# Substitutions in a minibinder against a SpoVT-AbrB domain-containing protein

## The starting design

The starting design was an 88-residue, four-helix minibinder directed at a SpoVT-AbrB domain-containing protein from a Planctomycetota bacterium. Nothing was measured in the laboratory: all structures and outcomes described here are computational predictions.

Target sequence: MLSTHRLSPKNQVTIPRGRALAGSAEVSHLRGLPLMLAKPGTSERFPYVMLLTEPEMQRREQAILNDAGFTGEQKLQAITLLNGRAANMAMDAQNRIVLAQNLIEHLKLSERDVFFVDTNTALQAWNPEHYKRWAGLDEVQPPAIDLDRFLAI

Starting binder sequence: HLSFDEFERAYERLLDGEDDPDAVPIMVMLAKALIARLREEGTAESQAEAERLQAALQRAAEDLNEEPFDEMFRLVREVIRERRRKRQ

Folding the sequences together gives this model.
Amino acid sequence: MLSTHRLSPKNQVTIPRGRALAGSAEVSHLRGLPLMLAKPGTSERFPYVMLLTEPEMQRREQAILNDAGFTGEQKLQAITLLNGRAANMAMDAQNRIVLAQNLIEHLKLSERDVFFVDTNTALQAWNPEHYKRWAGLDEVQPPAIDLDRFLAI
Amino acid sequence: HLSFDEFERAYERLLDGEDDPDAVPIMVMLAKALIARLREEGTAESQAEAERLQAALQRAAEDLNEEPFDEMFRLVREVIRERRRKRQ
């Protein structure tokens, strides 16, 4: 699911229901995690927000704690950052939240449109202009890829 | 910079007819490469395909909603499948 929704003057926005929120009929709040994502093929990074249910937030914390590739110090640092940066936003019966001010500032939402992306495992929120640049939607030059390899059987 | 494996996974999901929002940057790259290839072919049919795909890409960028992206993904899949059929 990909959709643009508009913040009301009170910073209220309807959350699209998609695969990331499937089976979440009784969700009473969302955790909003401010993150950065690198543009594919570059080191340029763009701000986005990951919107999580409380069970999904807990699953991600457990995945960190259970990862044998991290030291105990790395795990503690990751959990502390995850919880210290996450906003907590109540969701009403009509799937509306008041988007937290720190998330609005992180996304730079001066134009008040929010672009939502359902990634199967999480719902993302973006400034539309950042998403266009991140996805390459506004680039004129064709990329240097080996198209013939993709067309071969 | 995308790894070859990331490209192949997104490409395989595309050909199975799944719409995957995580694949959008890859789909945009493919659409642009296909537009350039179709324009180089220079036939009336190839040019018409390029203009439809260009229009879908532009609508996706302007509207940022489900329908324009679905149309772009569908057109990319159609062009790829047609070109693969001709190579057999």

Binder helix 2 followed the target from around Tyr131 and Trp134, along an extended loop, to Leu147. Helices 1 and 4 met the target's C-terminal end around Phe150 and Leu151. The binder segment from Leu64 to Phe69 lay against the target's N-terminus, forming backbone hydrogen bonds with target Leu2 and Thr4. Each trial altered the best design so far and was compared with it.

## Helix 2 and the target's Trp134 region

Trial 1 combined P25H+A61V. Binder Pro25 had rested against target Pro40, Trp134 and Ala135, while Ala61 touched target Leu137 and hydrogen-bonded to Lys132 through its backbone. The modelled interaction weakened, and the pair was dropped. His25 formed hydrogen bonds with target Gln124 and Tyr131, but Val61 lost the Lys132 bond and the binder shifted. One or both larger side chains may have been too bulky for the original fit.

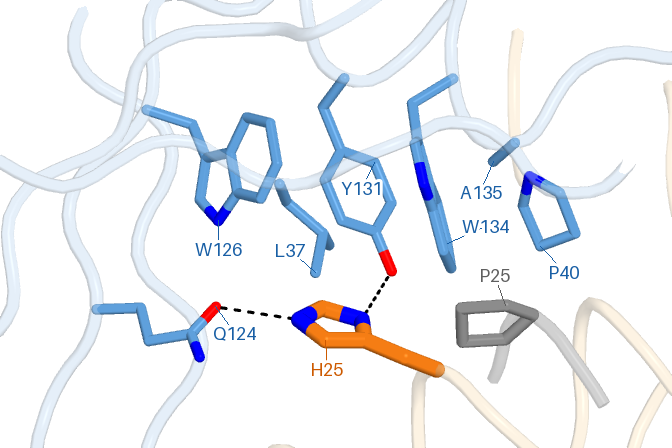
P25H, with the old side chain in gray, the new one in orange and target residues, including Pro40, Gln124, Tyr131 and Trp134, in blue. Each close-up shows one of several predicted models, with close polar atoms joined by dashes; the text follows the consensus of the predictions, so the two can differ.

## Contacts near the chain starts

Trial 2 made E66Q at the start of binder helix 4, where the glutamate touched target Met1 and paired with the backbone of Leu2. The modelled interaction grew stronger, and this became the best design so far. Gln66 kept those contacts and added a hydrogen bond to the target Leu2 backbone. A plausible reason is that an amide can donate a hydrogen bond, which a charged carboxylate cannot.

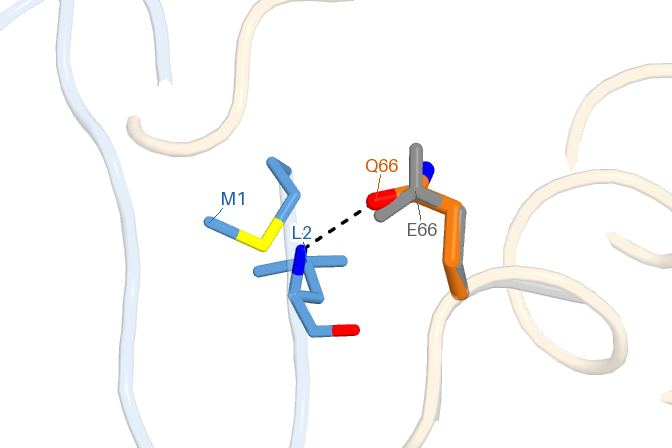
E66Q beside target Met1 and Leu2.

In trial 3, F69S replaced a binder ring that lay against target Leu2 and Leu137. The result was a much weaker modelled interaction, and Phe69 was retained. Ser69 only grazed target Leu2, and binder Leu64 and Asn65 lost their hydrogen bonds to target Thr4. The ring probably both filled a hydrophobic space and held the neighboring loop in place.

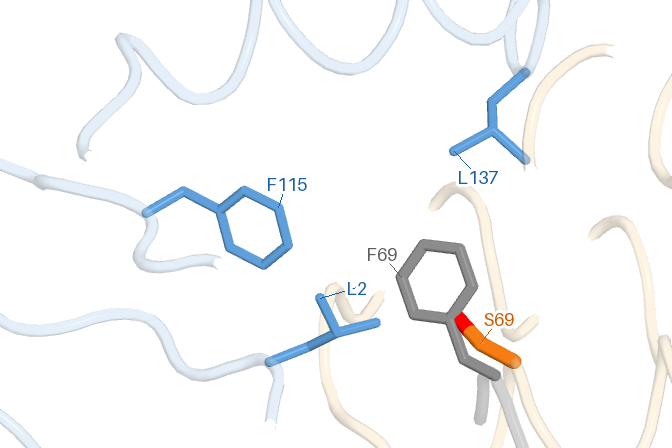
F69S with target Leu2, Phe115 and Leu137.

Trial 4 tested L2M at the binder's own N-terminus, where the leucine by then only brushed target Gly41. The modelled interaction was essentially unchanged, so the substitution was not kept. Met2 found no lasting contact, consistent with a peripheral position.

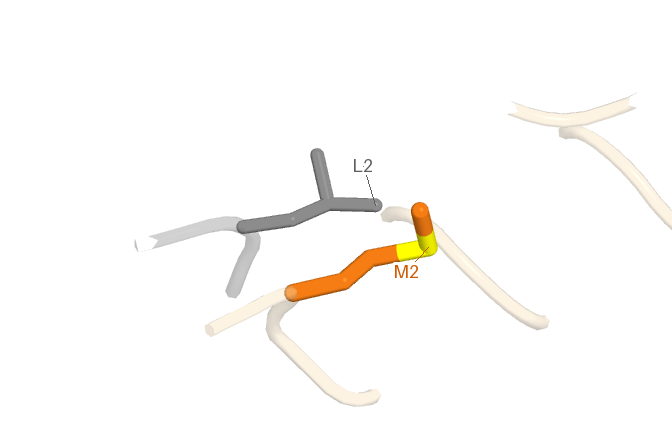
L2M, with no target residue near enough to be drawn.

## Helix 2 and the target's C-terminal end

Trial 5 paired P25S+R37H. Binder Pro25 sat against target Pro40, Trp134 and Ala135, and Arg37 lay on target Leu147 while forming a salt bridge with Asp148. Together they made no appreciable difference to the modelled interaction and were set aside. Ser25 retained only Trp134, while His37 gave up the salt bridge but touched Leu147 and Leu151. New helix 1 contacts, including a salt bridge from binder Asp5 to target Arg149, may have offset the losses.

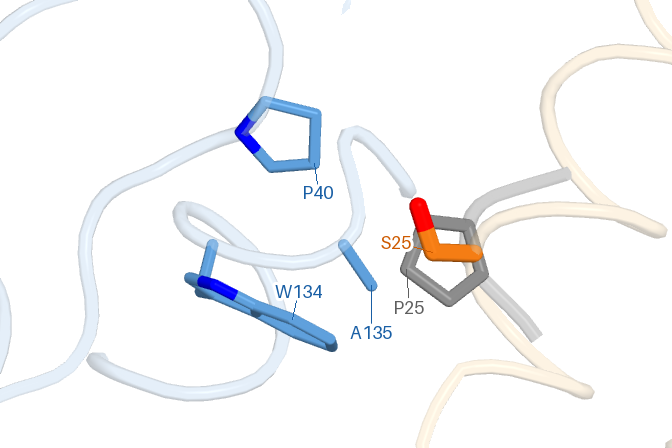
P25S near target Pro40, Trp134 and Ala135.

Trial 6 changed the same arginine alone, with R37I, at its contact with target Leu147 and Asp148. This weakened the modelled interaction and was rejected. Ile37 had no stable partner, the binder moved, and its Phe7 and Tyr11 came away from target Phe150. A short, β-branched side chain may have been unable to reach Leu147 as arginine and histidine had.

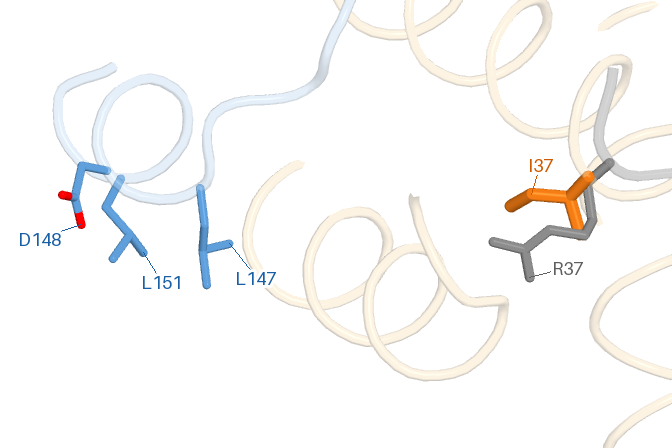
R37I with target Leu147, Asp148 and Leu151.

Trial 7, Y11F, removed the hydroxyl from a binder ring in contact with target Phe150. The modelled interaction held level, and tyrosine stayed. Phe11 made the same contact, suggesting that the hydroxyl contributed little.

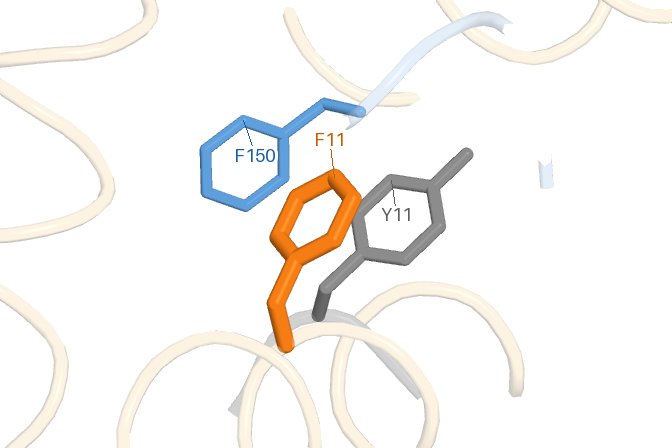
Y11F beside target Phe150.

## The loops, helix 3 and their neighbors

Trial 8 introduced L30I+L64E. Binder Leu30 touched target Phe150, while Leu64 nestled among target Phe115, Pro128 and Lys132 and hydrogen-bonded to Thr4 through its backbone. The pair gave a weaker modelled interaction and was discarded. Ile30 still met Phe150. Glu64 gained a salt bridge with Lys132 but lost Pro128 and the Thr4 bonds, and binder Asn65 also released Thr4. A charge in this largely nonpolar site was the likelier cause, although neither substitution was tested alone.

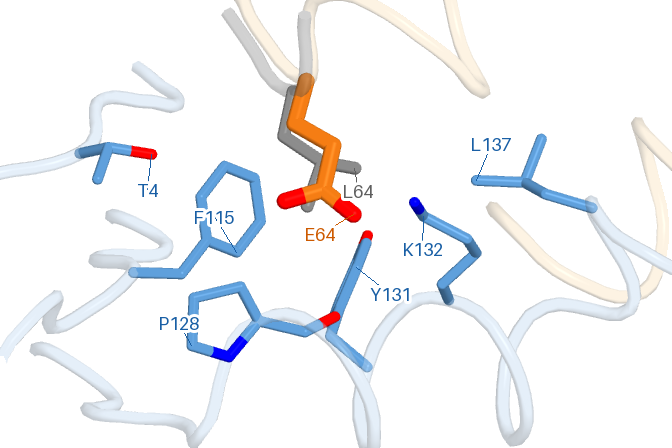
L64E among target Thr4, Phe115, Pro128 and Lys132.

In trial 9, Q66W replaced the binder glutamine that touched target Met1 and hydrogen-bonded to the Leu2 backbone. The modelled interaction became weaker, so Gln66 remained. Trp66 kept the backbone pairing and leaned on target Leu2, but lost Met1 and the additional hydrogen bond. As with glutamate, the absence of that bond may explain the disadvantage relative to glutamine.

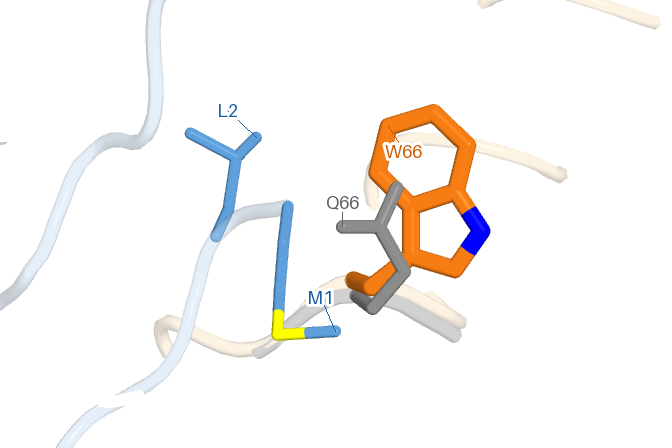
Q66W next to target Met1 and Leu2.

Trial 10 brought together D19Y+L57K. Binder Asp19 had no persistent target contact, and Leu57 only skimmed target Leu137. A stronger modelled interaction resulted, and both were carried forward. Tyr19 reached target Leu2, and Lys57 hydrogen-bonded to the backbone of target Leu137 and Glu139. Binder Lys32 also exchanged its bond to the Glu139 backbone for a salt bridge with that residue. Lysine's long, amine-tipped chain plausibly suited the exposed carbonyls of this acidic loop, but the gain could not be assigned to either substitution alone.

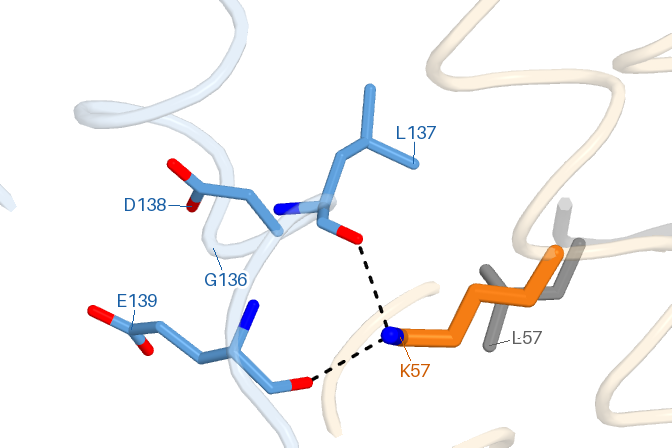
L57K along the target loop from Gly136 to Glu139.

## Around target Phe150

Trial 11 made Y11V. In the best design so far, binder Tyr11 touched target Phe150 and had regained a hydrogen bond to its backbone. Little changed in the modelled interaction, and valine was not adopted. Val11 still touched Phe150, and binder Arg84 now bonded to that backbone, so the aromatic ring appeared dispensable.

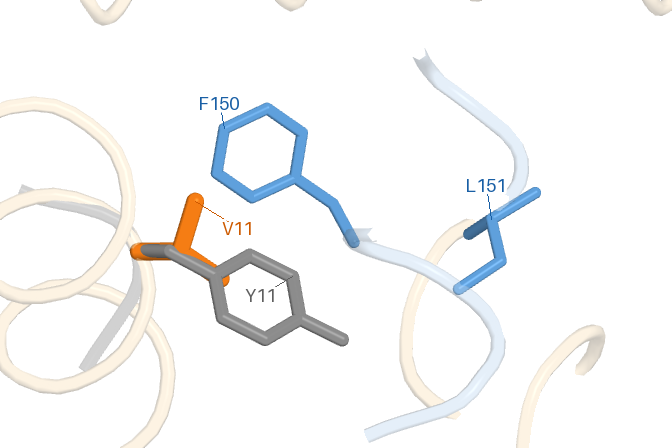
Y11V with target Phe150 and Leu151.

Trial 12 tested L30M, where the binder leucine made only glancing contact with target Ile145 and Leu147. The modelled interaction was neither stronger nor weaker, and Leu30 was kept. Met30 just reached target Phe150, apparently trading one marginal contact for another.

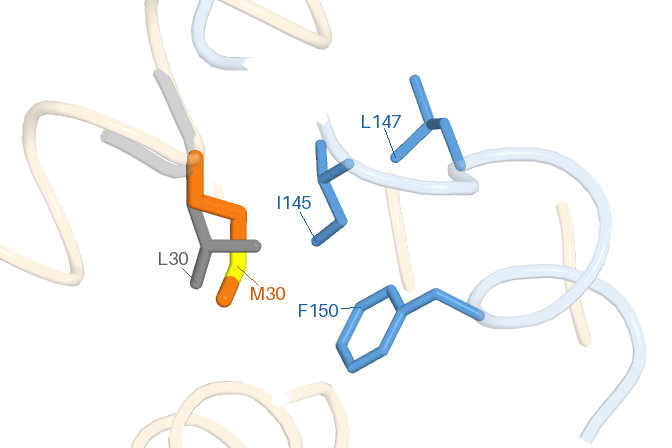
L30M near target Ile145, Leu147 and Phe150.

Trial 13, Y11R, returned to the binder tyrosine that touched and hydrogen-bonded to target Phe150. The modelled interaction stayed about the same, and the design was left as it was. Arg11 preserved the bond to the Phe150 backbone and lay against target Leu151. Tolerance of aromatic, small and charged residues suggested a permissive position.

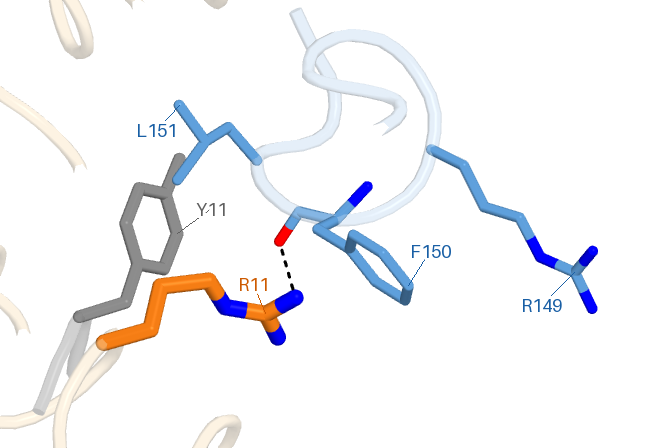
Y11R with target Arg149, Phe150 and Leu151.

In trial 14, R84M replaced a binder arginine that rested on target Leu151 and hydrogen-bonded to the Ile153 backbone. There was no clear effect on the modelled interaction, and arginine was retained. Met84 made no consistent contact, while binder Arg87 moved from target Leu151 to Ile153. The end of the target chain may have been flexible enough to accept different partners.

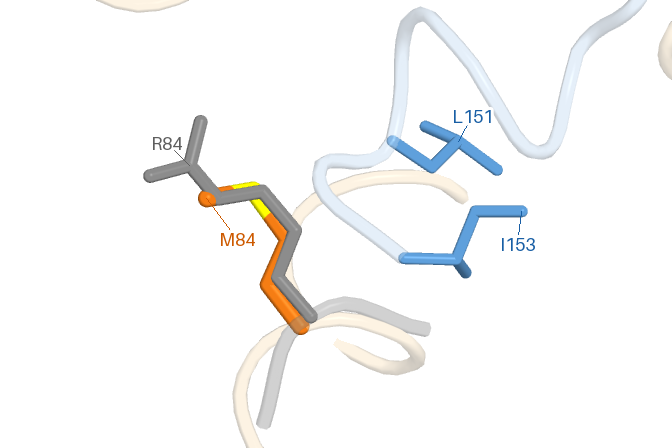
R84M near target Leu151 and Ile153.

Trial 15 applied F7M to a binder ring lying against target Ile145 and Phe150. This left the modelled interaction much as before and was not taken forward. Met7 kept both partners, so a flexible hydrophobic chain seemed an adequate substitute.

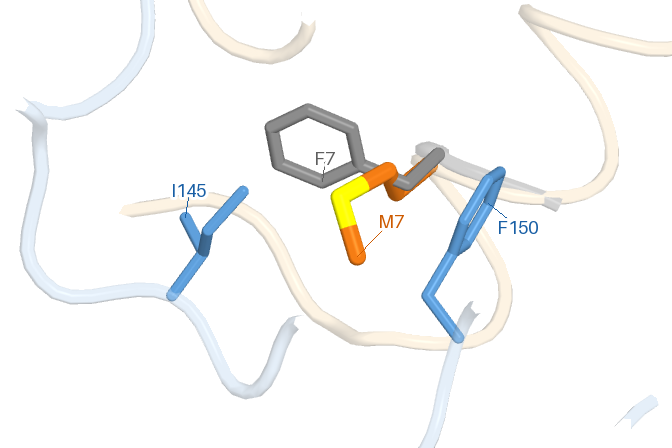
F7M against target Ile145 and Phe150.

## The start of helix 2 and the face of helix 1

Trial 16 made D22L, where the binder aspartate touched target Thr119. The modelled interaction strengthened, making this the best design so far. Leu22 itself only brushed target Pro40, but binder Val24 gained contact with target Leu2, Lys32 with Val140, and Phe4 with Ile153. Removing a charge near target Asp118 may have helped the helix settle, though the leucine's own contacts did not explain the gain.

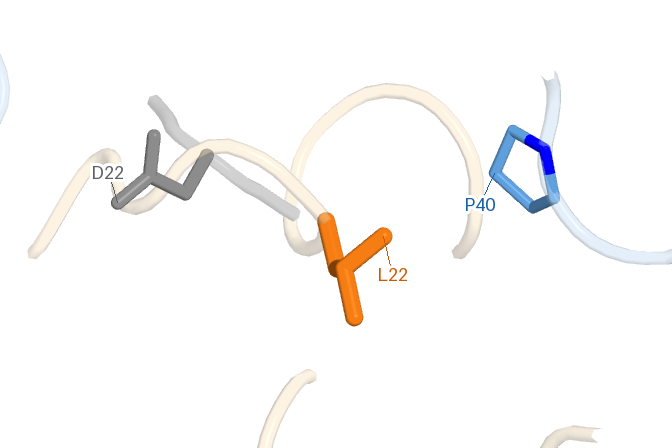
D22L near target Pro40, with the old binder superimposed on the new pose.

Trial 17 tested F4Q at a binder ring touching target Arg149, Phe150 and Ile153. The modelled interaction was comparable, and Phe4 stayed. Gln4 kept Arg149 and hydrogen-bonded to the backbone of target Asp146, while binder Asp5 and Glu8 formed salt bridges with Arg149. These polar contacts may have compensated for the lost hydrophobic ones.

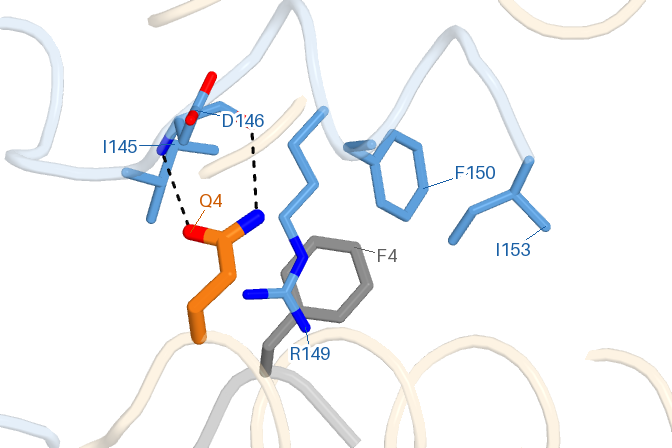
F4Q with target Asp146, Arg149, Phe150 and Ile153.

Trial 18 reversed two charges with E8R+R37E. Binder Glu8 touched target Ile153, and Arg37 still met target Leu147 and Asp148. The strength of the modelled interaction hardly moved, and the pair was not kept. Arg8 still touched Ile153, and Glu37 stayed on Leu147 despite the nearby like charge of Asp148. This suggested that reaching Leu147 mattered more than the salt bridge, although both tolerated replacements of Arg37 came with a second substitution.

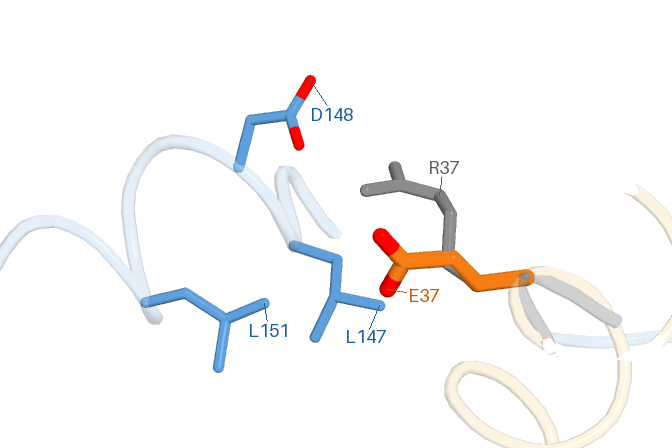
R37E beside target Leu147, Asp148 and Leu151.

## The final design

The best design overall came from trial 16 and carried D19Y+D22L+L57K+E66Q. Its modelled interaction was much stronger than that of the starting design, and its interface was predicted with confidence.

Final binder sequence: HLSFDEFERAYERLLDGEYDPLAVPIMVMLAKALIARLREEGTAESQAEAERLQAAKQRAAEDLNQEPFDEMFRLVREVIRERRRKRQ

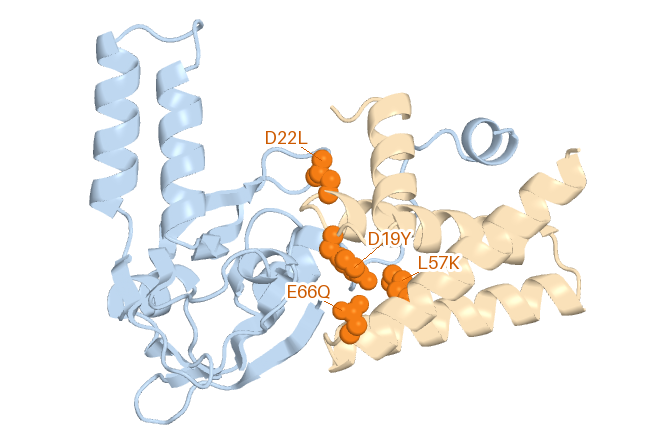
The final complex, with the target in pale blue, the binder in pale orange and side chains that differ from the start as orange spheres.

## What the predictions favor for this target

The predictions favored a binder held closely against the target's N-terminus and the adjoining hydrophobic surface. The clearest requirement was a large nonpolar side chain at binder position 69, where phenylalanine covered target Leu2, Phe115 and Leu137. Glutamine at 66, hydrogen-bonding to the target Leu2 backbone, was preferred to glutamate or tryptophan. Leucine at 64, with its backbone bonded to target Thr4, was also favored, on the evidence of a paired substitution.

Elsewhere, the models preferred leucine to aspartate at binder position 22. They also favored Tyr19 and Lys57 as a pair, reaching target Leu2 and the backbone of the acidic loop, respectively. Position 37 appeared to need a side chain able to reach target Leu147, with charge less important. Binder positions 4, 7, 11, 30 and 84, around the target's C-terminal end, accepted the single substitutions tried without benefiting from them.

The predictions argued against a small polar residue at 69, isoleucine at 37 and enlarging 25 and 61 together. They also suggested avoiding a charge at 64, where a new salt bridge came at the expense of nonpolar contact and backbone hydrogen bonds.